The most distinctive residue of this site is a phenylalanine on a target loop, a greasy ring in a patch otherwise rich in polar and acidic side chains. It belongs to a bacterial YtkA-like domain-containing protein, and the binder was an antibody Fv with a heavy chain (HC) and a light chain (LC).

Target sequence: MQVSKHISIIWTFLFLISCNENNTLSPQFEPEITNNTDSFEFQATGVNNVTQTLTYTWENTGTQANINQASIITSGSATLKIEDTNGEVVYQKDLKENGNFSSVFGFSGDWKITVTLSKMSGDINFRVEKSTP

Starting design: VH: DVQLQESGPSLVKPSQTLSLTCSVTGDSITSKFWSWIRKFPGNRLEYMGYVTRSGRTYYNPSLKSRISITRDTSKNQYYLDLNSVTTEDTATYYCANGPLRYWGQGTLVTVSA VL: DIVLTQSPATLSVTPGNSVSLSCRASQSVDQGLHWYQQKSHESPRLLIKFASQLESGIPSRFSGSGSGTDFTLSINSVETEDFGMYFCQQSYGYKRTFGGGTKLEIK

This is the structural model for those sequences.
């Protein structure tokens, strides 16, 4: 059940429309996602003791990504993993490690972004962008 | 560990549809990216197209009106259909994974009357 | 369309000598250029990915260099098992193309 016990069909339907690989989320945890070709943004504020794995498909037309992480993890853990179109891991890092990073090289196409939360509280912010030479 | 094997006809008449199957073992076809490549007489390779983990396809523009790549996840197979073939489609056809690290053995398809 | 031009078309070499094979792209492919070997009656084998990264299990006498439009595959001290066809392949964006190949043969 993706939402509270008395959630209407409209709420469930809207959730399914928002993303092809959008995960089932609790009503208390609704990250703000901007998912465009070559640019992906994830923001969640006031996260309170959440354990979930979220996956997204992100179109990258290049061979590398730049990642900016700017999170505040007050308890628990949060991990970002990025796989290229072939399923090869090109980036994996704890989201508490703030800064600017680059992925290793990967094949262009549909990349997979995985956010894994374990009893996590805090604020999560990261951006993934196509690297330009 | 990952194995790919092509199957299908070795002879196809002009104007017909060439249909090939790639059977994959050692991995799930929904977890990876899968390709079709062909090698013409004279050792020229052509990347024909691919299907992604999510089921999106890309086709070589020179084939776009004639090619279709599909999959059947229950059989762990993916397929090539090439419509309206001519003798110029005679080639050895390969299936391969996305990074082209694992290749099938190849199957020669001759197009002739 | 991204055209990959390989040169020379044929390269004759005595075993023990070193060679370089060229691949030139008609437009930048960044680091999305890969090298394959194909021997007679075999499927292609990946040698180098992303211009310079040696694939696991490939002998260290193989190396790759370049970026953008100009790429080189080098074989230090060619061995008899190295003779065959060599292809470059680009994977920048959604377009995927192969070069015309270089035949490496015994002199």
């Amino acid at each position: 059940m993706q939402v509270s016990k008395h959630i209407s069909i409209i709420w469930t339907f809207l959730f399914l429309i928002s993303c092809n690989e959008n995960n089932t989320l609790s009503p208390q945890f609704e990250p703000e996602i901007t998912n465009n070709t070559d640019s992906f943004e994830f923001q969640a504020t006031g996260v309170n003791n959440v354990t979930q794995t979220l996956t997204y498909t992100w179109e990258n037309t290049g061979t590398q990504a730049n990642i900016n992480q700017a999170s505040i993890i007050t308890s628990g853990s949060a991990t970002l993993k990025i796989e290229d179109t072939n399923g090869e891991v090109v980036y994996q890092k704890d989201l508490k490690e703030n800064g600017n990073f680059s992925s290793v090289f990967g094949f262009s196409g549909d990349w997979k972004i995985t956010v894994t939360l374990s009893k996590m509280s805090g604020d999560i912010n990261f951006r993934v962008e196509k690297s330009t030479p | 560990d990952v194995q790919l094997q092509e199957s299908g006809p070795s002879l196809v008449k002009p104007s017909q549809t060439l249909s090939l199957t790639c059977s994959v073992t050692g991995d799930s076809i929904t977890s990876k990216f899968w390709s079709w490549i062909r090698k013409f007489p004279g050792n020229r390779l052509e990347y024909m197209g691919y299907v992604t983990r999510s089921g999106r396809t890309y086709y070589n523009p020179s084939l776009k009106s004639r090619i279709s790549i599909t999959r059947d996840t229950s059989k762990n197979q993916y397929y090539l259909d090439l419509n309206s073939v001519t003798t110029e489609d005679t080639a050895t056809y390969y299936c391969a994974n996305g990074p082209l690290r694992y290749w099938g053995q190849g199957t020669l398809v001759t197009v002739s009357a | 369309d991204i055209v990959l031009t390989q040169s020379p078309a044929t390269l004759s070499v005595t075993p023990g000598n070193s060679v370089s094979l060229s691949c030139r792209a008609s437009q930048s492919v960044d680091q999305g250029l890969h090298w394959y070997q194909q021997k007679s009656h075999e499927s292609p084998r990946l040698l180098i990915k992303f211009a310079s990264q040696l694939e696991s299990g490939i002998p260290s006498r193989f190396s790759g260099s370049g970026s953008g439009t100009d790429f080189t595959l080098s074989i230090n001290s060619v061995e008899t098992e190295d003779f065959g066809m060599y292809f470059c392949q680009q994977s920048y964006g959604y377009k995927r193309t192969f070069g015309g190949g270089t035949k490496l043969e015994i002199k």

Numbering runs sequentially along each chain. At the start, that ring, target Phe107, lay against HC Pro99 and LC His34, Phe50 and Ser91, while HC arginines paired with nearby target carboxylates. Every structure and effect described here was computed, and none was measured. Each candidate was built on, and compared with, the best so far: the working design.

## Candidate 1: three CDRs

HC Gly98Val, LC Asp30Leu and LC Phe50Tyr together gave a predicted loss. Gly98 in CDR-H3 had grazed target Asn86, Asp30 in CDR-L1 had rested against target Pro133, and Phe50 in CDR-L2 had covered target Phe105 through Phe107. The variant could not be placed reliably, leaving the cause unclear.

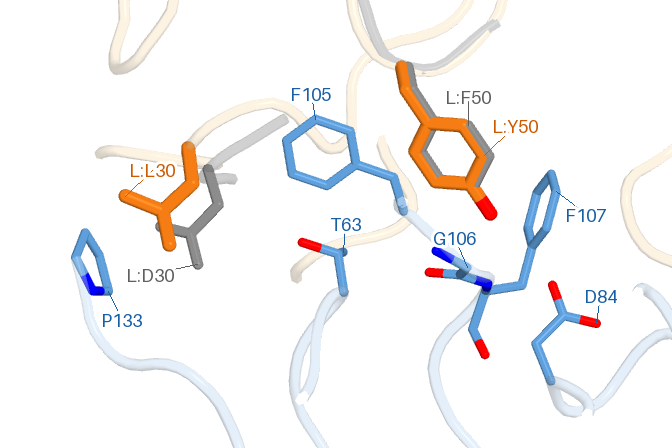
LC Phe50Tyr and Asp30Leu laid onto the earlier pose near target Phe105, Phe107 and Pro133, with old side chains gray, new ones orange and target residues blue. Dashes in these pictures mark polar contacts in a single prediction; the discussion ignores those that don't recur across predictions.

## Candidate 2: CDR-H3

HC Gly98Gln, Pro99Thr and Arg101Tyr were predicted to diminish binding. Pro99 had touched target Asn86 and Phe107, and Arg101 had formed a salt bridge with target Glu88. The new arrangement was uncertain, but giving up both proline's rigidity and a complementary charge may have been costly.

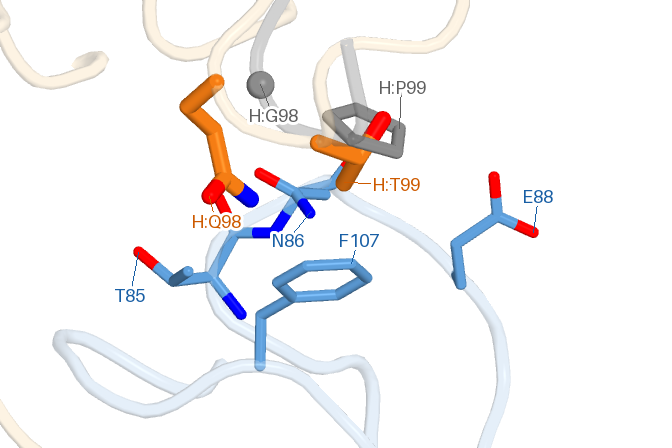
HC Pro99Thr and Gly98Gln laid onto the earlier pose near target Asn86, Glu88 and Phe107.

## Candidate 3: HC 53 and 99

With HC Arg53Gln and Pro99Leu, predicted binding was essentially unchanged. In CDR-H2, Arg53 had paired with target Glu83 while sitting near the like-charged target Lys112. Glutamine instead hydrogen-bonded to the backbone of target Asp84 and Thr85, so losing an attraction and a repulsion may have evened out. Leu99 kept target Phe107 but let go of Asn86.

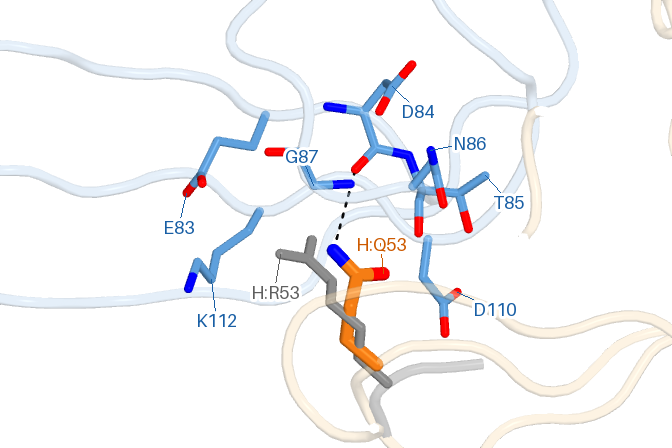
HC Arg53Gln beside target Glu83, Asp84, Thr85 and Lys112.

## Candidate 4: two tyrosines and an arginine

A predicted loss followed HC Phe33Tyr, HC Pro99Tyr and LC Tyr92Arg. Phe33 in CDR-H1 and Pro99 had both leaned on target Asn86, and Tyr92 in CDR-L3 on target Gly62. Extra bulk around the asparagine could have caused crowding, though no trustworthy complex emerged to show it.

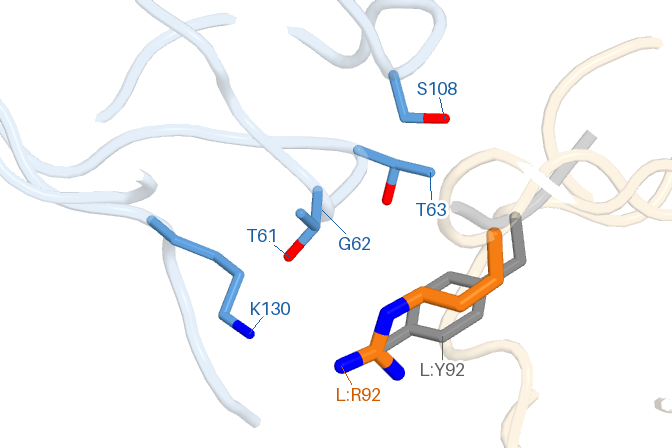
LC Tyr92Arg with target Thr61, Gly62 and Lys130.

## Candidate 5: hydrophobic replacements

HC Phe33Ile and Arg53Phe made little predicted difference. Position 33 shifted its contact from target Asn86 to Thr85, and Phe53 lay against target Asp110 instead of pairing with Glu83. Again, the salt bridge looked dispensable. The starting design remained the working design.

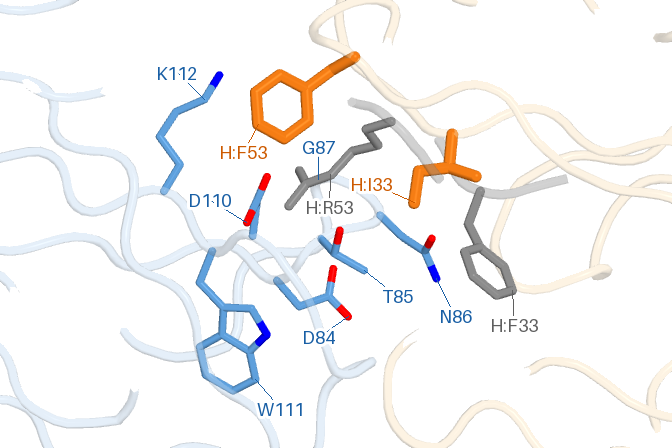
HC Arg53Phe and Phe33Ile near target Thr85, Asn86 and Asp110.

## Candidate 6: HC 33 and LC 94

HC Phe33Gly and LC Tyr94Phe produced a large predicted gain. Where the HC ring had pressed on target Asn86, glycine made a backbone-to-backbone hydrogen bond with it. HC Arg53 gained a similar bond to target Thr85, plus a hydrogen bond to target Thr57. In CDR-L3, Phe94 stayed against target Gly109 but lost tyrosine's hydrogen bond to target Glu59.

Removing the HC ring probably let the main chains approach each other, although neither mutation was tested alone. Both entered the working design.

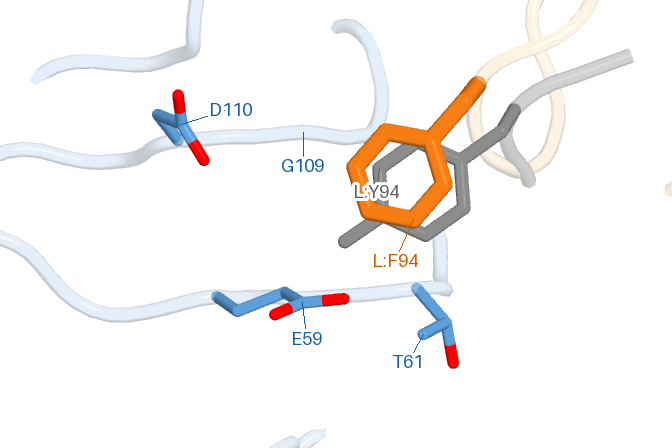
LC Tyr94Phe beside target Glu59 and Gly109.

## Candidate 7: HC 53 and LC 93

The prediction held about level for HC Arg53Leu with LC Gly93Gln. Leucine kept the backbone bond to target Thr85 and the packing against target Gly87 and Lys112, but lacked arginine's other hydrogen bonds, suggesting that shape mattered more than charge here. In CDR-L3, Gln93 lost glycine's backbone bonds to target Thr61 and Ser108, while LC Tyr92 picked up one to Ser108. Neither mutation was kept.

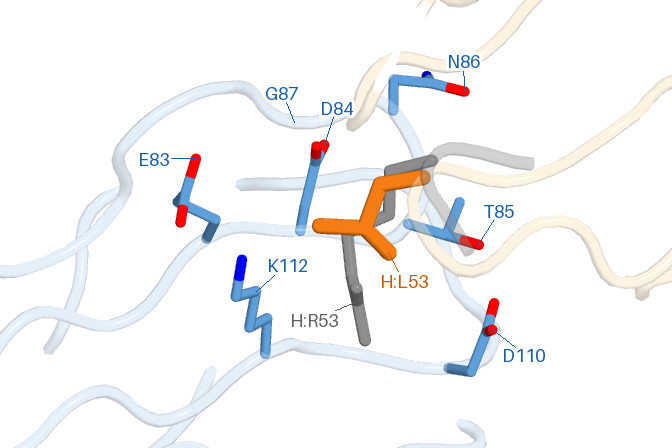
HC Arg53Leu among target Thr85, Gly87, Asp110 and Lys112.

## Candidate 8: CDR-L1 and CDR-L3

LC Gly32Leu and Tyr92His were predicted to diminish binding sharply. Leu32 reached target Thr63 and Phe105, where glycine had only skimmed Thr63. His92, however, lost tyrosine's packing against target Thr61 and Gly62 and its hydrogen bond to target Lys130. The HC backbone bonds to target Thr85 and Asn86 also vanished, so LC changes may have shifted the whole Fv.

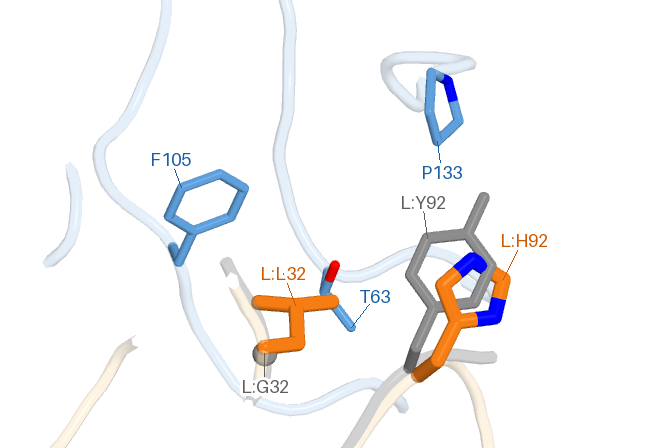
LC Tyr92His and Gly32Leu near target Thr63, Phe105 and Pro133, with the old binder laid onto the new pose.

## Candidate 9: CDR-H2

HC Arg53Trp and Thr57Ala were predicted to boost binding. Tryptophan lay against target Thr57, Thr85 and Lys112 and preserved hydrogen bonds to the backbone of target Thr85 and Asp110. Its broad, uncharged ring plausibly suited the lysine's hydrocarbon stem better than another positive charge did.

HC position 57 made no lasting contact before or after, though an indirect effect remained possible: HC Tyr58 gained a hydrogen bond to target Asp110 as HC Ser54 lost one. Both mutations were carried forward.

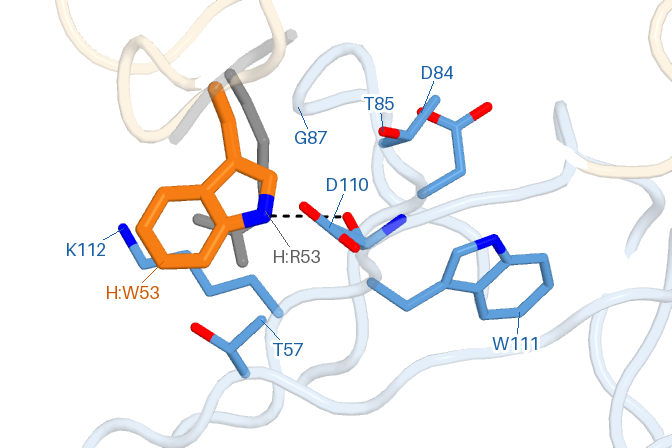
HC Arg53Trp among target Thr57, Thr85, Asp110 and Lys112.

## Candidate 10: an aspartate and two leucines

HC Trp53Asp, LC Asp30Leu and LC Arg96Leu brought a large predicted loss. No dependable structure resulted, so the reasons are inferred. Aspartate replaced a broad ring with a negative charge near target Asp110. In CDR-L3, leucine could not reproduce the hydrogen bond from Arg96, which had also touched target Phe107, to the target Ser108 backbone. The fate of position 30's contact with target Pro133 was unknown.

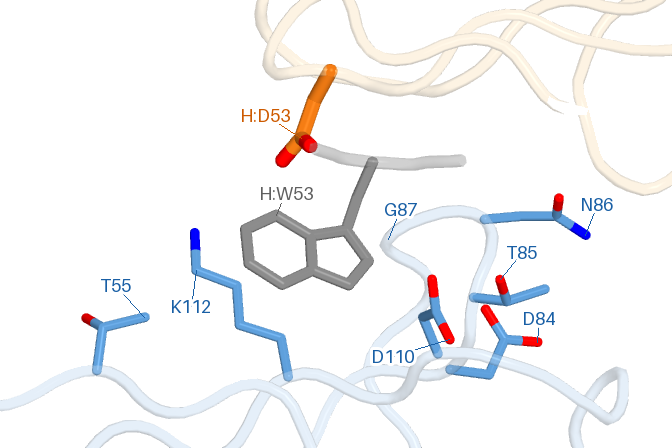
HC Trp53Asp laid onto the earlier pose near target Thr85, Asp110 and Lys112.

## Candidate 11: two isoleucines

For HC Ser31Ile with LC Gly93Ile, the result was a predicted loss. Position 31 in CDR-H1 remained on the fringe of target Asn86 and Gly87. Ile93 gave up the backbone bonds to target Thr61 and Ser108, but glutamine had done so in candidate 7 without a net penalty, so those bonds alone do not explain the outcome.

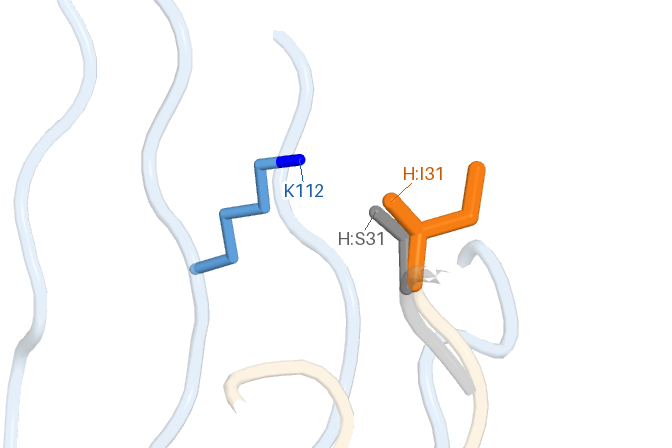
HC Ser31Ile near target Lys112.

## Candidate 12: HC 33 and LC 92

HC Gly33Ser and LC Tyr92Asn were predicted to diminish binding. Serine hydrogen-bonded to target Thr85 and Asn86, yet the backbone-to-backbone bonds from HC positions 33 and 53 disappeared. Even a small side chain may have disturbed that close fit. Asn92 contacted target Thr63 and Ser108 but lost tyrosine's bond to target Lys130.

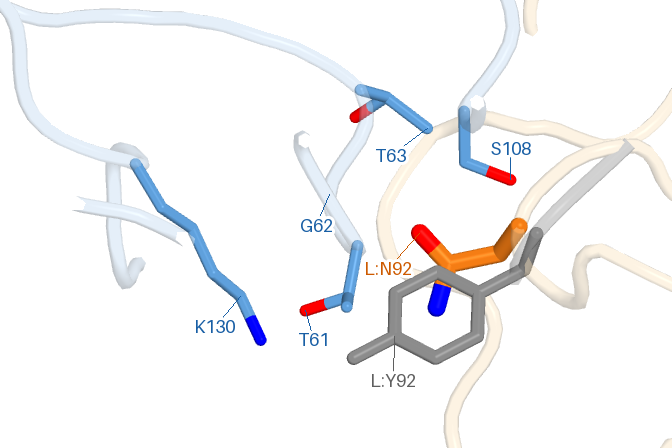
LC Tyr92Asn near target Thr63, Ser108 and Lys130.

## Candidate 13: HC 31 and 98

Pairing HC Ser31Ile with Gly98Arg led to a predicted loss. Arg98 formed a salt bridge with target Glu88 and lay against Asn86, but neighboring HC Pro99 lost contact with both, suggesting that the arginine displaced existing packing. Ile31 drifted out of contact and, having appeared in candidate 11 too, may have shared the blame.

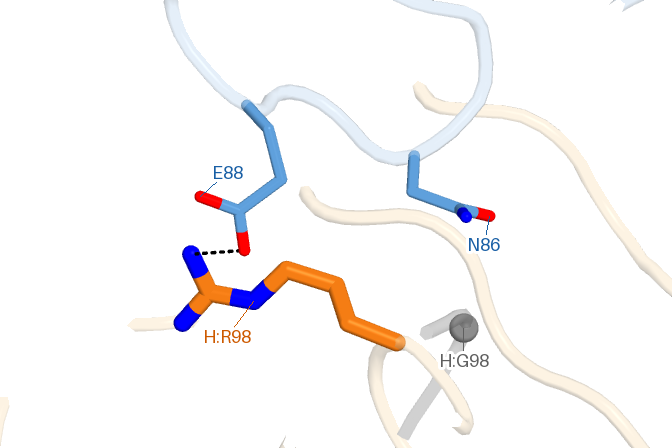
HC Gly98Arg beside target Asn86 and Glu88.

## Candidate 14: HC 31 and 52, LC 95

A predicted gain came from HC Ser31Phe, HC Thr52Ser and LC Lys95His. In CDR-H2, Ser52 hydrogen-bonded to target Asp110, which threonine had only brushed. Nearby HC Tyr50 gained bonds to target Thr85 and the Ser108 backbone, perhaps because dropping a methyl group made room.

Phe31 stayed as peripheral as serine had been, and position 95 in CDR-L3 had no stable contact either way. The contacts pointed toward Ser52 without isolating it, and all three mutations joined the working design.

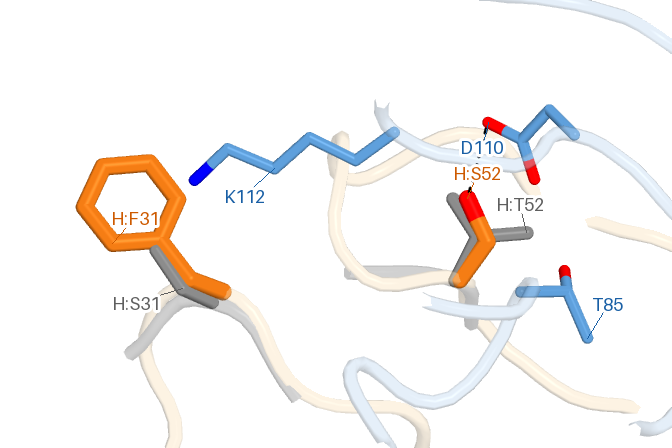
HC Ser31Phe and Thr52Ser near target Thr85, Asp110 and Lys112.

## Candidate 15: three charges

HC Trp53Arg, LC Tyr92Glu and LC Phe94Asp were predicted to diminish binding. Arg53 regained its earlier hydrogen bonds, along with a positive charge beside target Lys112. Glu92 made only glancing contacts, with no salt bridge to target Lys130. Asp94 abandoned the ring's contacts with target Glu59, Thr61, Ser108 and Gly109, possibly repelled by the glutamate.

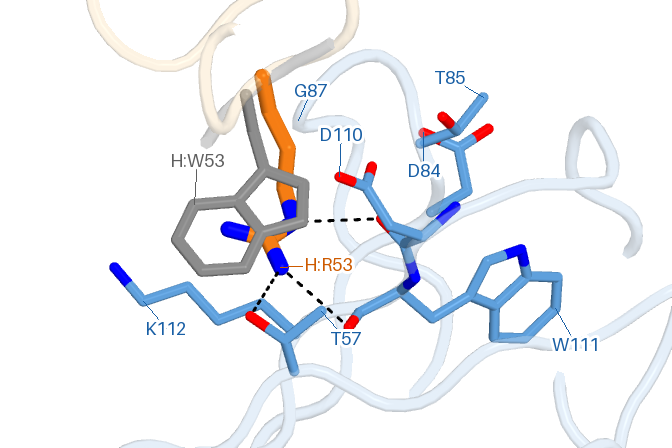
HC Trp53Arg among target Thr57, Thr85, Asp110 and Lys112.

## Candidate 16: HC 33 and 52, LC 93

HC Gly33Ser, HC Ser52Ala and LC Gly93Pro yielded a predicted loss. Ser33 again touched target Asn86 without glycine's backbone pairing, and Ala52 had no hydroxyl to offer target Asp110. Pro93 lost glycine's faint contact with target Ser108, and LC Ser91 and Tyr92 lost backbone bonds to that serine, perhaps because proline reshaped the loop.

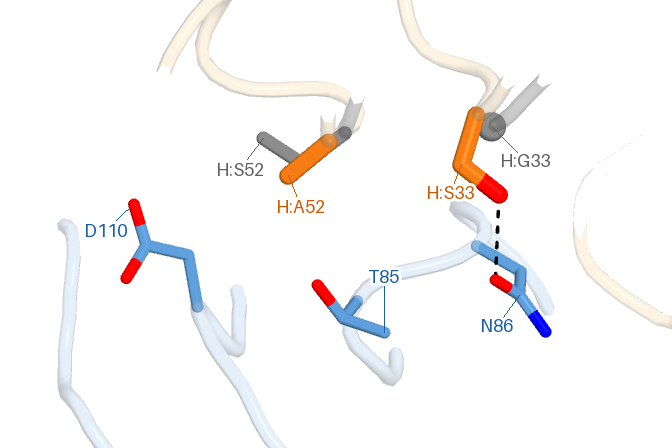
HC Gly33Ser and Ser52Ala near target Thr85, Asn86 and Asp110.

## What the target wants

Candidate 14 was the best overall, with a confidently modelled interface and a large predicted gain over the start. It carried HC Ser31Phe, Phe33Gly, Thr52Ser, Arg53Trp and Thr57Ala, plus LC Tyr94Phe and Lys95His.

Final design: VH: DVQLQESGPSLVKPSQTLSLTCSVTGDSITFKGWSWIRKFPGNRLEYMGYVSWSGRAYYNPSLKSRISITRDTSKNQYYLDLNSVTTEDTATYYCANGPLRYWGQGTLVTVSA VL: DIVLTQSPATLSVTPGNSVSLSCRASQSVDQGLHWYQQKSHESPRLLIKFASQLESGIPSRFSGSGSGTDFTLSINSVETEDFGMYFCQQSYGFHRTFGGGTKLEIK

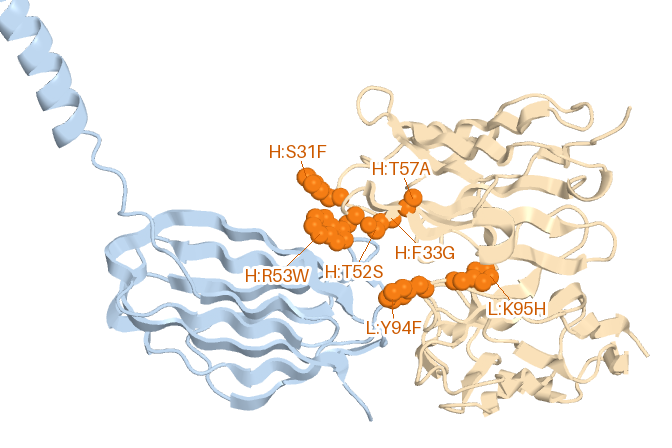
The whole final complex, with the target pale blue, the binder pale orange and side chains that differ from the start as orange spheres.

Mutations always came in groups, so single-position preferences are inferences. On the HC, the predictions favored glycine at 33 for backbone pairing with target Asn86, and tryptophan at 53 across target Thr57, Thr85 and Lys112. They also favored hydroxyls, with Ser52, Ser54 and Tyr58 surrounding target Asp110 and Tyr50 reaching target Thr85.

On the LC, His34, Phe50, Ser91 and Arg96 held target Phe107, though their individual worth was not established. The predictions favored rings in CDR-L3, with Tyr92 reaching target Lys130 and Phe94 over target Gly109, in a loop whose backbone could bond to target Ser108.

They disfavored combinations that added bulk at HC 98 or LC 32, replaced HC Gly33 with serine or LC Tyr92 with anything tried, or put acids at HC 53 or LC 94. Overall, the predictions favored close backbone pairing and well-placed rings and hydroxyls over extra salt bridges.